Engineer: The site on this HAD hydrolase mixes greasy helix and strand side chains with polar and charged ones, so an antibody Fv has to cover nonpolar surface while leaving the polar groups with partners.

The target is: MSEDSSDWVGVDFDSTLAYLDEWQGKFHLGKPIPAMVAFVRSLLEQGKEVRVMTARVCPDPDYTEEELEEIHRLIEDWTEEHIGTRLSATCMKDRYMIALFDDKAFHVTPNTGIVHIPEDE

The starting Fv is: VH: EVQLVQSGAEVKKPGASVKVSCKASGYTFTDYWMHWVRQAPGQGLEWIGGIEPKEIFIIYRRKFQGRVTMTADTSTSTVYMELSSLRSEDTAVYYCAREDKYSLDYWGQGTLVTVSS VL: DVQVTQSPSSLSASVGDRVTITCRSSQSHSSPSASPYFSWYLHKPGKAPQLLIYETSNRASGVPDRFSGSGSGTDFTLTISSLQPEDFATYYCMQYFLDILTFGQGTKVEIK

Here is the predicted structure of the unmutated complex.
């Protein structure tokens, strides 16, 4: 990790940045969701660092180090091709993440215990 | 010359819906986000949400989620905001406004929506 | 949710006075890359709001140089160096953060 860490925005990959209908393996990435690509480009234009926050790059006993490196490379290449900027991927939330956009997230109002659940399931 | 021209005033009963239009001209419609802002009598400006009209990315203020729908029609350079399940506190002037340089540089003339029984 | 607190809520002033209005964001900003953008608007009854200042300190096109903006971190200021008759209006700041817009509650500037 660089000692000059900057704040970043996390964006989930599957079902958020890329379509996911059926799982086709750890090396297969879906097509870009145009609205989310446009949003990420807006964040980048605002000068925000964006990282892909995804379980795909999480260490797994069944994955080799080479396979994990390849998954990282595939996501980085995907973002360069479809967004126009090469984005890092991570499975770890650190103290510099200022926001997360994720299809499986629910908002919690800070310090209240109030959870906001979307009406449309 | 950039212009945002909104539909006319509306009077609605509680529980109804209203759809306000905003027609843009004088610029490339799909290059800019459009936002909706309202002002109730005696109140300040309140952001409702925004739409990116090319790819149709939408953000609603949480207060309005579930009651507001925004759409855009690129063939007519028009954005729409529909607010459902109207209440008396939804009485306000509704503005569309174009985003540029992280601010709202051009505004529509406003549309008065009155909700009364 | 982020709150933007504007002060004062109202003030009375005479033509020629120097007027200062402040806004404070409840959101902590740990670095320049995490910072929001701030803008200022003038609003008169029966008219659409008008952009005065964007990105903290830049005057919008056609805005007189008596209007200036400044600020950093969570604190932002609009200054009118010499108030004119057409400047009696309500003023709003607005925070822009990750495509989310938050207005201050407004400051009404009235003739004394």

Numbering runs sequentially along each chain, with no antibody scheme. How does the Fv sit?

Analyst: Every structure and binding effect here is a computed prediction, not a laboratory measurement. VH Phe57 rests on target Ala35, Met36 and Phe39 along a helix, and VL Leu98 lies against target Val9, Leu43 and Lys48. Several binder residues surround target Gln46, while CDR-L1 reaches target Asp7.

Engineer: I'm thinking about VL L98A. Worth it?

Analyst: Probably not; binding is predicted to fall sharply. Besides its packing, this CDR-L3 leucine hydrogen-bonds to target Gln46 through its backbone. With alanine, no reliable binding arrangement emerges. A methyl group is presumably too short to cover target Val9 and Leu43.

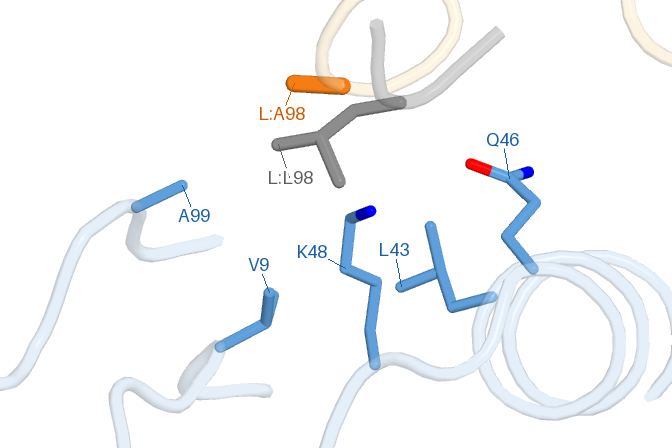
VL L98A is laid onto the earlier pose near target Val9, Leu43, Gln46 and Lys48, with the old side chain gray, the new one orange and target residues blue. Each close-up shows one of several predicted models, with close polar atoms joined by dashes; the text counts only contacts that most of the models share.

Engineer: Where does the VH W33Y variant stand relative to the running best?

Analyst: Ahead in predicted binding, so it becomes the running best. The CDR-H1 tryptophan has no consistent target contact, whereas tyrosine brushes target Ala38, Phe39 and Ser42. Framework residue VH Arg62 also gains a hydrogen bond to target His116. The smaller ring may fit more easily beside the helix, though such light contacts leave that uncertain.

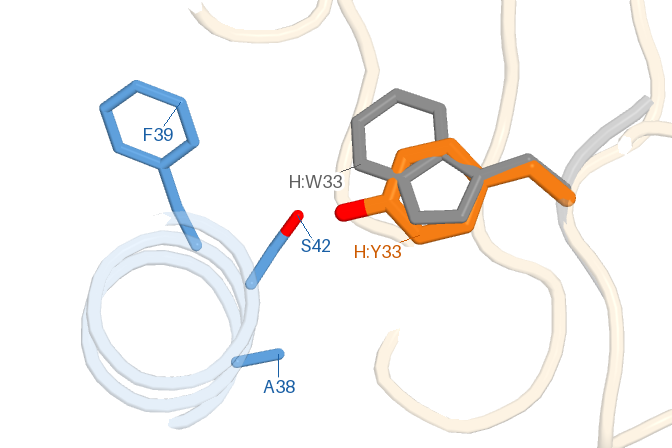
VH W33Y is shown with target Ala38, Phe39 and Ser42.

Engineer: Is the VL S33K variant worse at binding than the running best?

Analyst: No, it is predicted to be equivalent, and serine stays. In the running best, this CDR-L1 serine hydrogen-bonds to the backbone of target Asp7. Lysine instead lies against target Glu49 and forms a salt bridge with it, while the VH Arg62 bond to target His116 disappears. It looks like an even exchange of polar contacts.

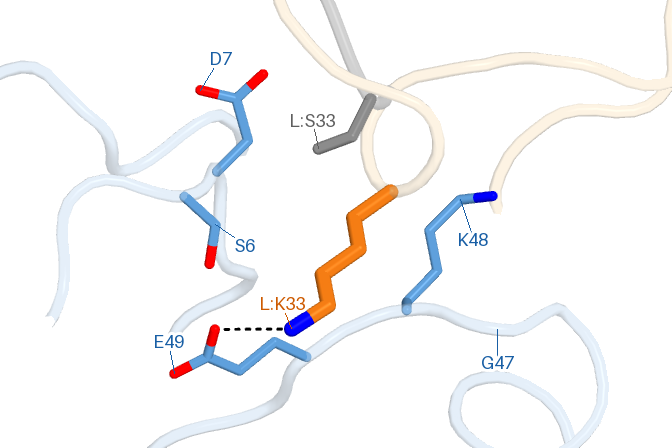
VL S33K is shown near target Asp7, Lys48 and Glu49, with the old binder laid onto the new pose.

Engineer: Does VL D99I bring about stronger binding?

Analyst: No, modelled binding weakens. In CDR-L3, the aspartate touches target Phe39 and hydrogen-bonds to target Ser42 and Gln46. Isoleucine keeps the ring contact, but its side chain cannot hydrogen-bond. The bonds from VL Leu98 to target Gln46 and from VH Arg62 to target His116 also go. I infer that a pure hydrocarbon leaves the target's glutamine short of partners.

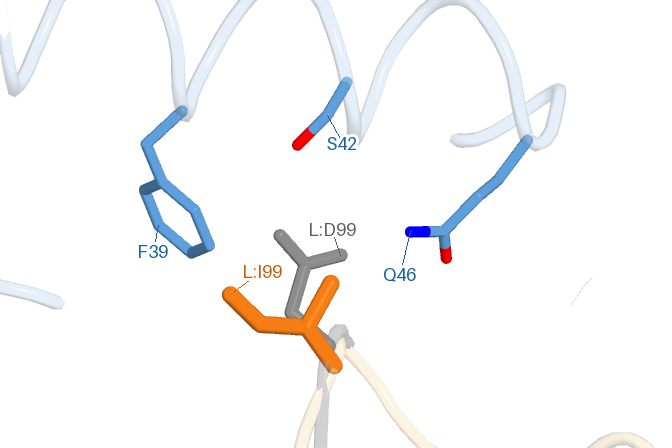
VL D99I is shown with target Phe39, Ser42 and Gln46.

Engineer: Would VL A34L be worth making?

Analyst: Probably not; a large loss of binding is predicted. This CDR-L1 alanine only grazes target Asp7 and Ile98, and the leucine variant has no dependable pose. A bulky, branched side chain may be hard to accommodate here, but there are no new contacts to confirm that.

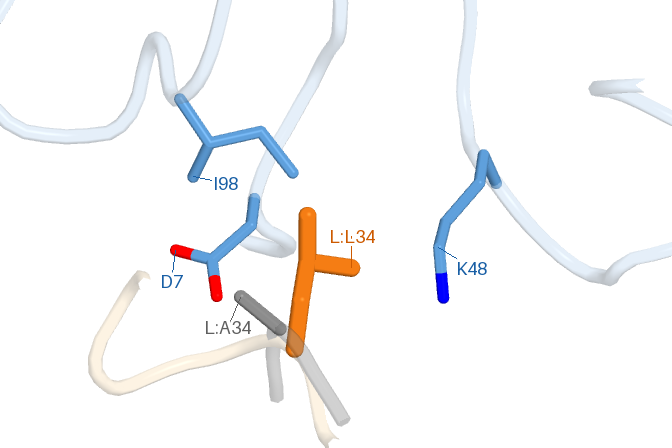
VL A34L is laid onto the earlier pose beside target Asp7, Lys48 and Ile98.

Engineer: How does VL S33Y compare with the running best?

Analyst: Far behind it in the predictions. Serine bonds to the backbone of target Asp7, while tyrosine leaves the Fv without a convincing placement. Since lysine is tolerated here, neither length nor the loss of that bond seems a sufficient explanation. The likelier difficulty is a broad, rigid ring that cannot bend away.

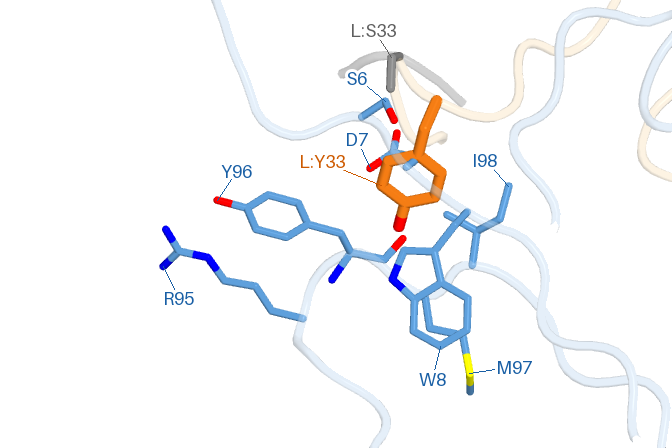
VL S33Y is laid onto the earlier pose near target Asp7, Trp8, Arg95 and Ile98.

Engineer: Is the VL D99Y variant a worse binder?

Analyst: Yes, it is predicted to be much worse. Aspartate's contacts with target Phe39, Ser42 and Gln46 give way to a complex too uncertain to interpret. Tyrosine can hydrogen-bond, but its ring probably crowds the helix and carries the hydroxyl past the partners a short side chain reaches.

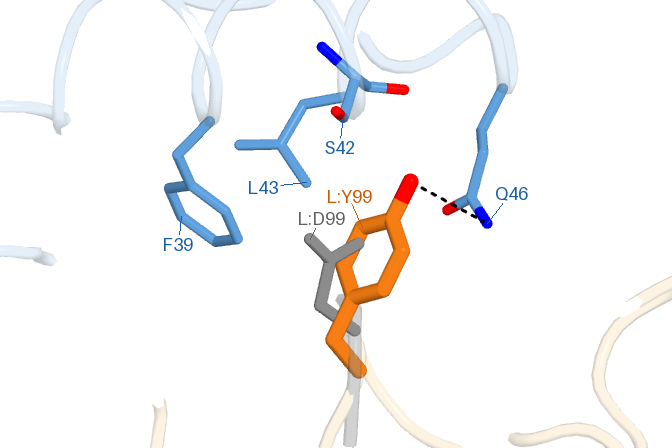
VL D99Y is shown with target Phe39, Ser42, Leu43 and Gln46.

Engineer: Does VL D99T strengthen binding?

Analyst: Yes, stronger binding is predicted, and the mutation joins VH W33Y in the running best. Threonine keeps the hydrogen bond to target Gln46, and VL Tyr96 gains one to the same residue. Aspartate's contacts with target Phe39 and Ser42 are lost, as is the VH Arg62 bond to target His116. A small, neutral hydroxyl side chain may satisfy the glutamine without the cost of stripping water from a charge.

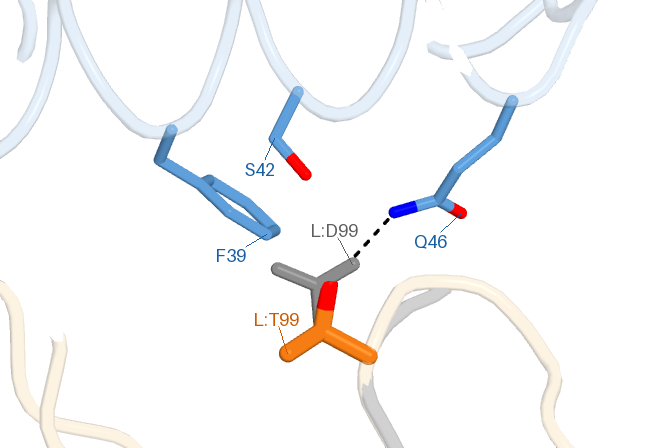
VL D99T is shown with target Phe39, Ser42 and Gln46.

Engineer: I'm considering VH F57Y. Is it worthwhile?

Analyst: Probably not; computed binding drops steeply. The CDR-H2 phenylalanine covers target Ala35, Met36 and Phe39, and tyrosine trades Met36 for target Ala38. VL Tyr96 loses its bond to target Gln46. VH Tyr33 gains a hydrogen bond to target Ser42 and VH Ile59 meets target Phe39, but these do not compensate. The hydroxyl plausibly suits this nonpolar patch poorly and shifts the ring.

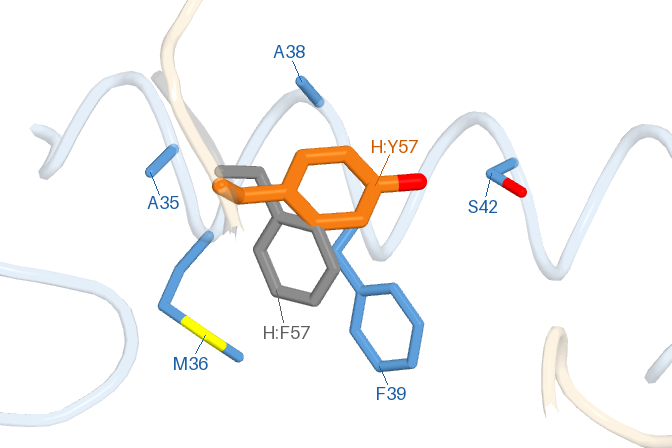
VH F57Y is shown with target Ala35, Met36, Ala38, Phe39 and Ser42.

Engineer: Where does VL P32K stand?

Analyst: Level with the running best in predicted binding, so it is not carried forward. The CDR-L1 proline has no persistent target contact, and lysine only skims target Lys48. Neither side chain appears engaged enough to matter.

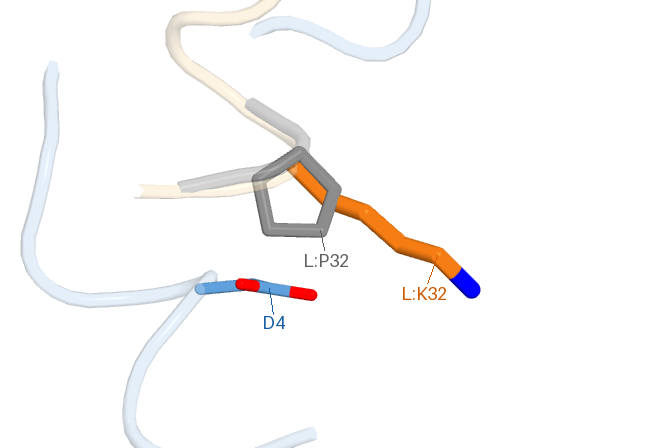
VL P32K is shown with target Asp4.

Engineer: Is the VH I56G variant worse than the running best?

Analyst: No, it is predicted to bind better, and the mutation is kept alongside VH W33Y and VL D99T. Isoleucine and glycine both make only glancing contact with target Ala35, so the contacts don't explain the gain. Glycine might let CDR-H2 relax next to VH Phe57, but that is conjecture.

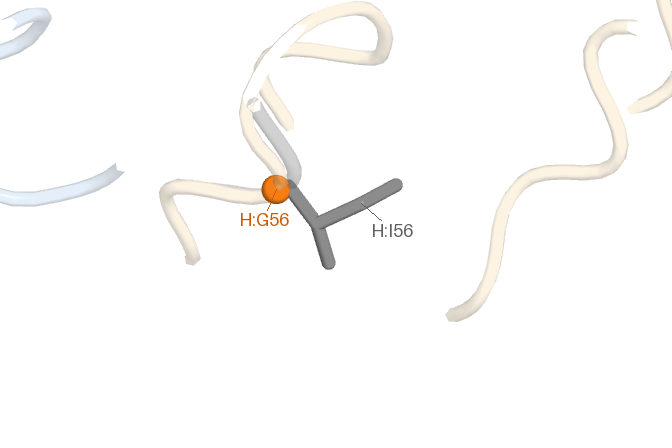
VH I56G is shown with no target residue close enough to be drawn.

Engineer: With that glycine next door, does VH F57Y give stronger binding?

Analyst: No, predicted binding weakens greatly. Tyrosine holds on to target Ala35 and Phe39 but again loses Met36. VL Ala34 also comes off target Ile98, and VL Tyr96 loses its bond to target Gln46. A more flexible neighbour apparently does not make the hydroxyl acceptable.

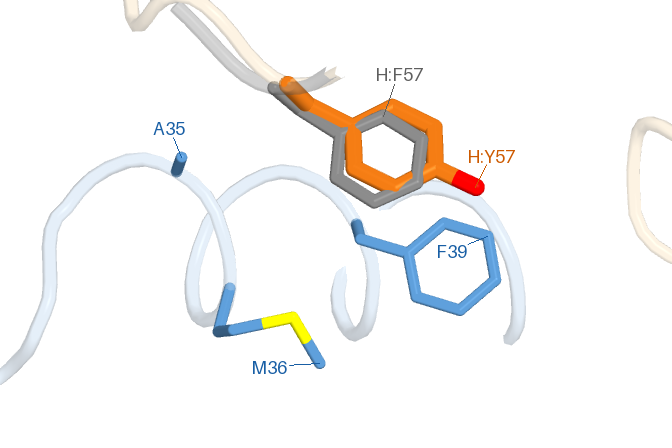
VH F57Y is shown with target Ala35, Met36 and Phe39.

Engineer: What about VL Y37F? Worth it?

Analyst: Not for binding; no change is expected, and tyrosine stays. This CDR-L1 residue leans on target Gln46 and hydrogen-bonds to its backbone. Phenylalanine keeps only the packing, which suggests the bond adds little, perhaps because water serves as well.

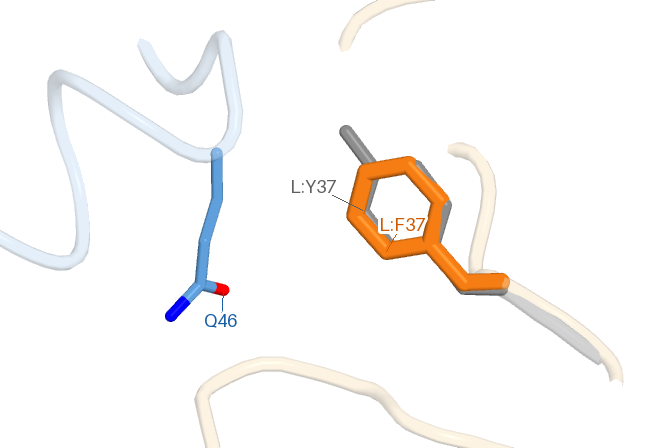
VL Y37F is shown with target Gln46.

Engineer: Where does VH W in place of phenylalanine, the F57W variant, stand?

Analyst: Behind the running best in modelled binding. Tryptophan contacts target Ala35, Ala38 and Phe39 but, like tyrosine, misses Met36. VH Tyr33 gains contact with target Ser42, while VL Ala34 leaves target Ile98 and VL Tyr96 loses its bond to target Gln46. Both replacements are larger and more polar than phenylalanine, so its plain ring seems to match this patch more closely.

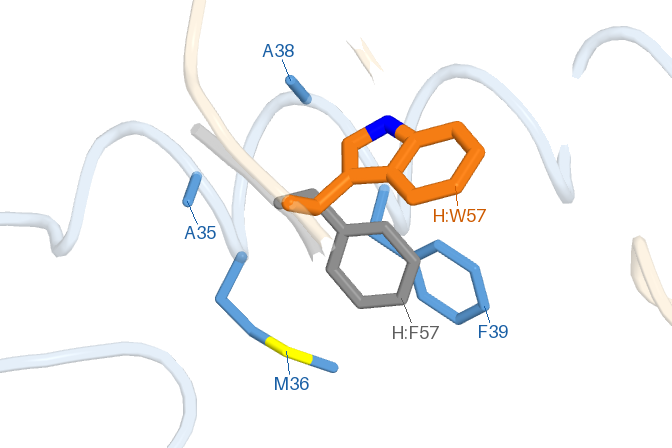
VH F57W is shown with target Ala35, Met36, Ala38 and Phe39.

Engineer: Is VL S30R worse at binding?

Analyst: No, it is computed to be equivalent, and the running best is unchanged. The CDR-L1 serine hydrogen-bonds to target Asp7. Arginine makes a salt bridge there, bonds to the backbone of target Arg95 and rests against target Tyr96. The cost of desolvating and ordering a long, charged side chain may cancel the added contacts.

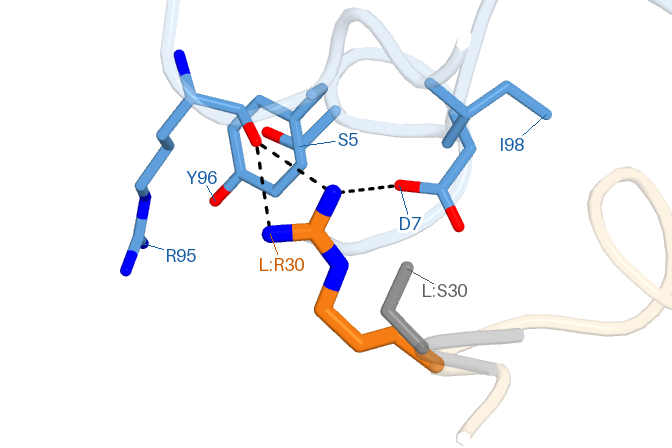
VL S30R is shown with target Asp7, Arg95 and Tyr96.

Engineer: Does VL P32Q bring stronger binding?

Analyst: No; predicted binding matches the running best, so proline remains. Glutamine just reaches target Asp7, where proline has no lasting contact. As with lysine, this position seems peripheral.

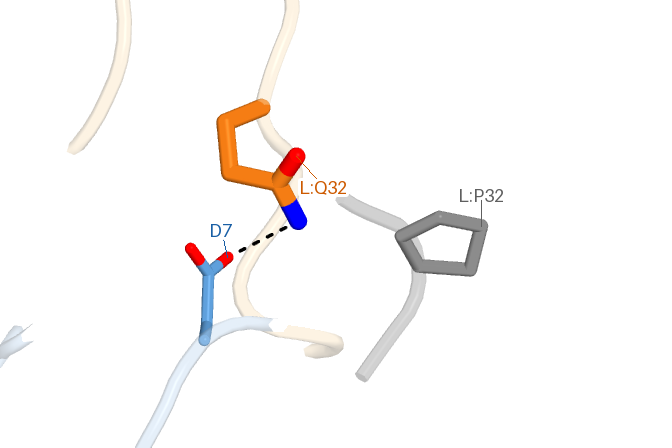
VL P32Q is shown near target Asp7, with the old binder laid onto the new pose.

Engineer: Is VL A34M worth making?

Analyst: Not for binding; no change is expected, so alanine stays. Alanine now sits against target Asp7 and Ile98. Methionine keeps those and adds target Trp8 and Lys48, while VL Tyr96 loses its bond to target Gln46, possibly offsetting the gain. Size alone is thus unlikely to explain leucine's result. An unbranched chain may adapt better, although the two mutations are made in different backgrounds.

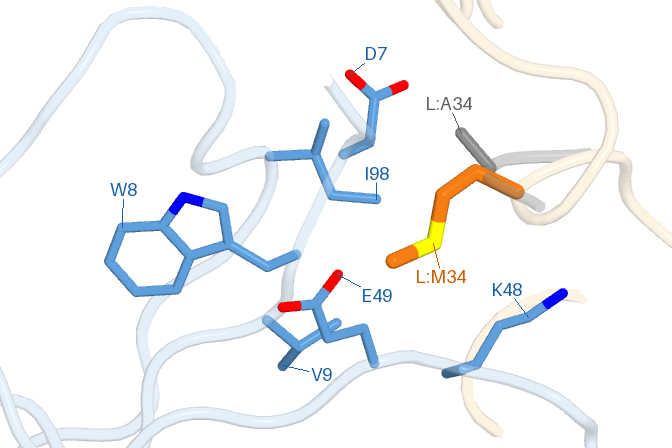
VL A34M is shown with target Asp7, Trp8, Lys48 and Ile98.

Engineer: Which design is best overall?

Analyst: The one carrying VH W33Y, VH I56G and VL D99T, which is predicted to bind far better than the start and has a confidently modelled interface.

Its sequence is: VH: EVQLVQSGAEVKKPGASVKVSCKASGYTFTDYYMHWVRQAPGQGLEWIGGIEPKEGFIIYRRKFQGRVTMTADTSTSTVYMELSSLRSEDTAVYYCAREDKYSLDYWGQGTLVTVSS VL: DVQVTQSPSSLSASVGDRVTITCRSSQSHSSPSASPYFSWYLHKPGKAPQLLIYETSNRASGVPDRFSGSGSGTDFTLTISSLQPEDFATYYCMQYFLTILTFGQGTKVEIK

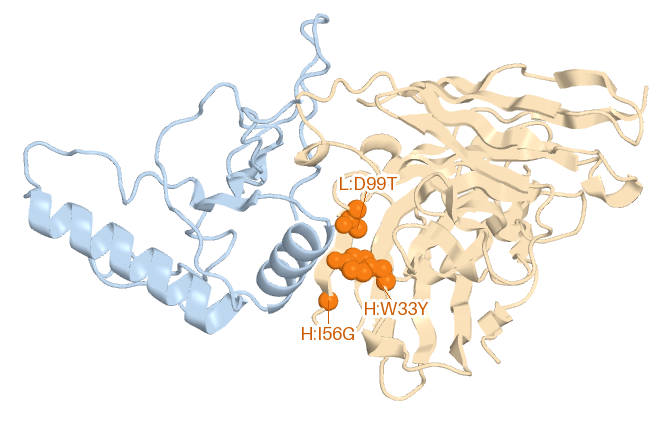
The final complex shows the target in pale blue and the binder in pale orange, with side chains that differ from the start as orange spheres.

Engineer: So what does this target want from a binder?

Analyst: The predictions favor closely fitted nonpolar anchors: VH Phe57 on target Ala35, Met36 and Phe39, and VL Leu98 on target Val9, Leu43, Lys48 and Phe101. They also favor polar partners for target Gln46, with a small, neutral one at VL Thr99, supported by VL Tyr96 and the VL Leu98 backbone. Beside the helix, they prefer tyrosine to tryptophan at VH 33 and glycine to isoleucine at VH 56, for less certain reasons.

They argue against tyrosine or tryptophan at VH 57, alanine at VL 98, isoleucine or tyrosine at VL 99, tyrosine at VL 33 and leucine at VL 34. CDR-L1 accepts several long, flexible side chains, but their extra salt bridges and packing bring no predicted gain in binding.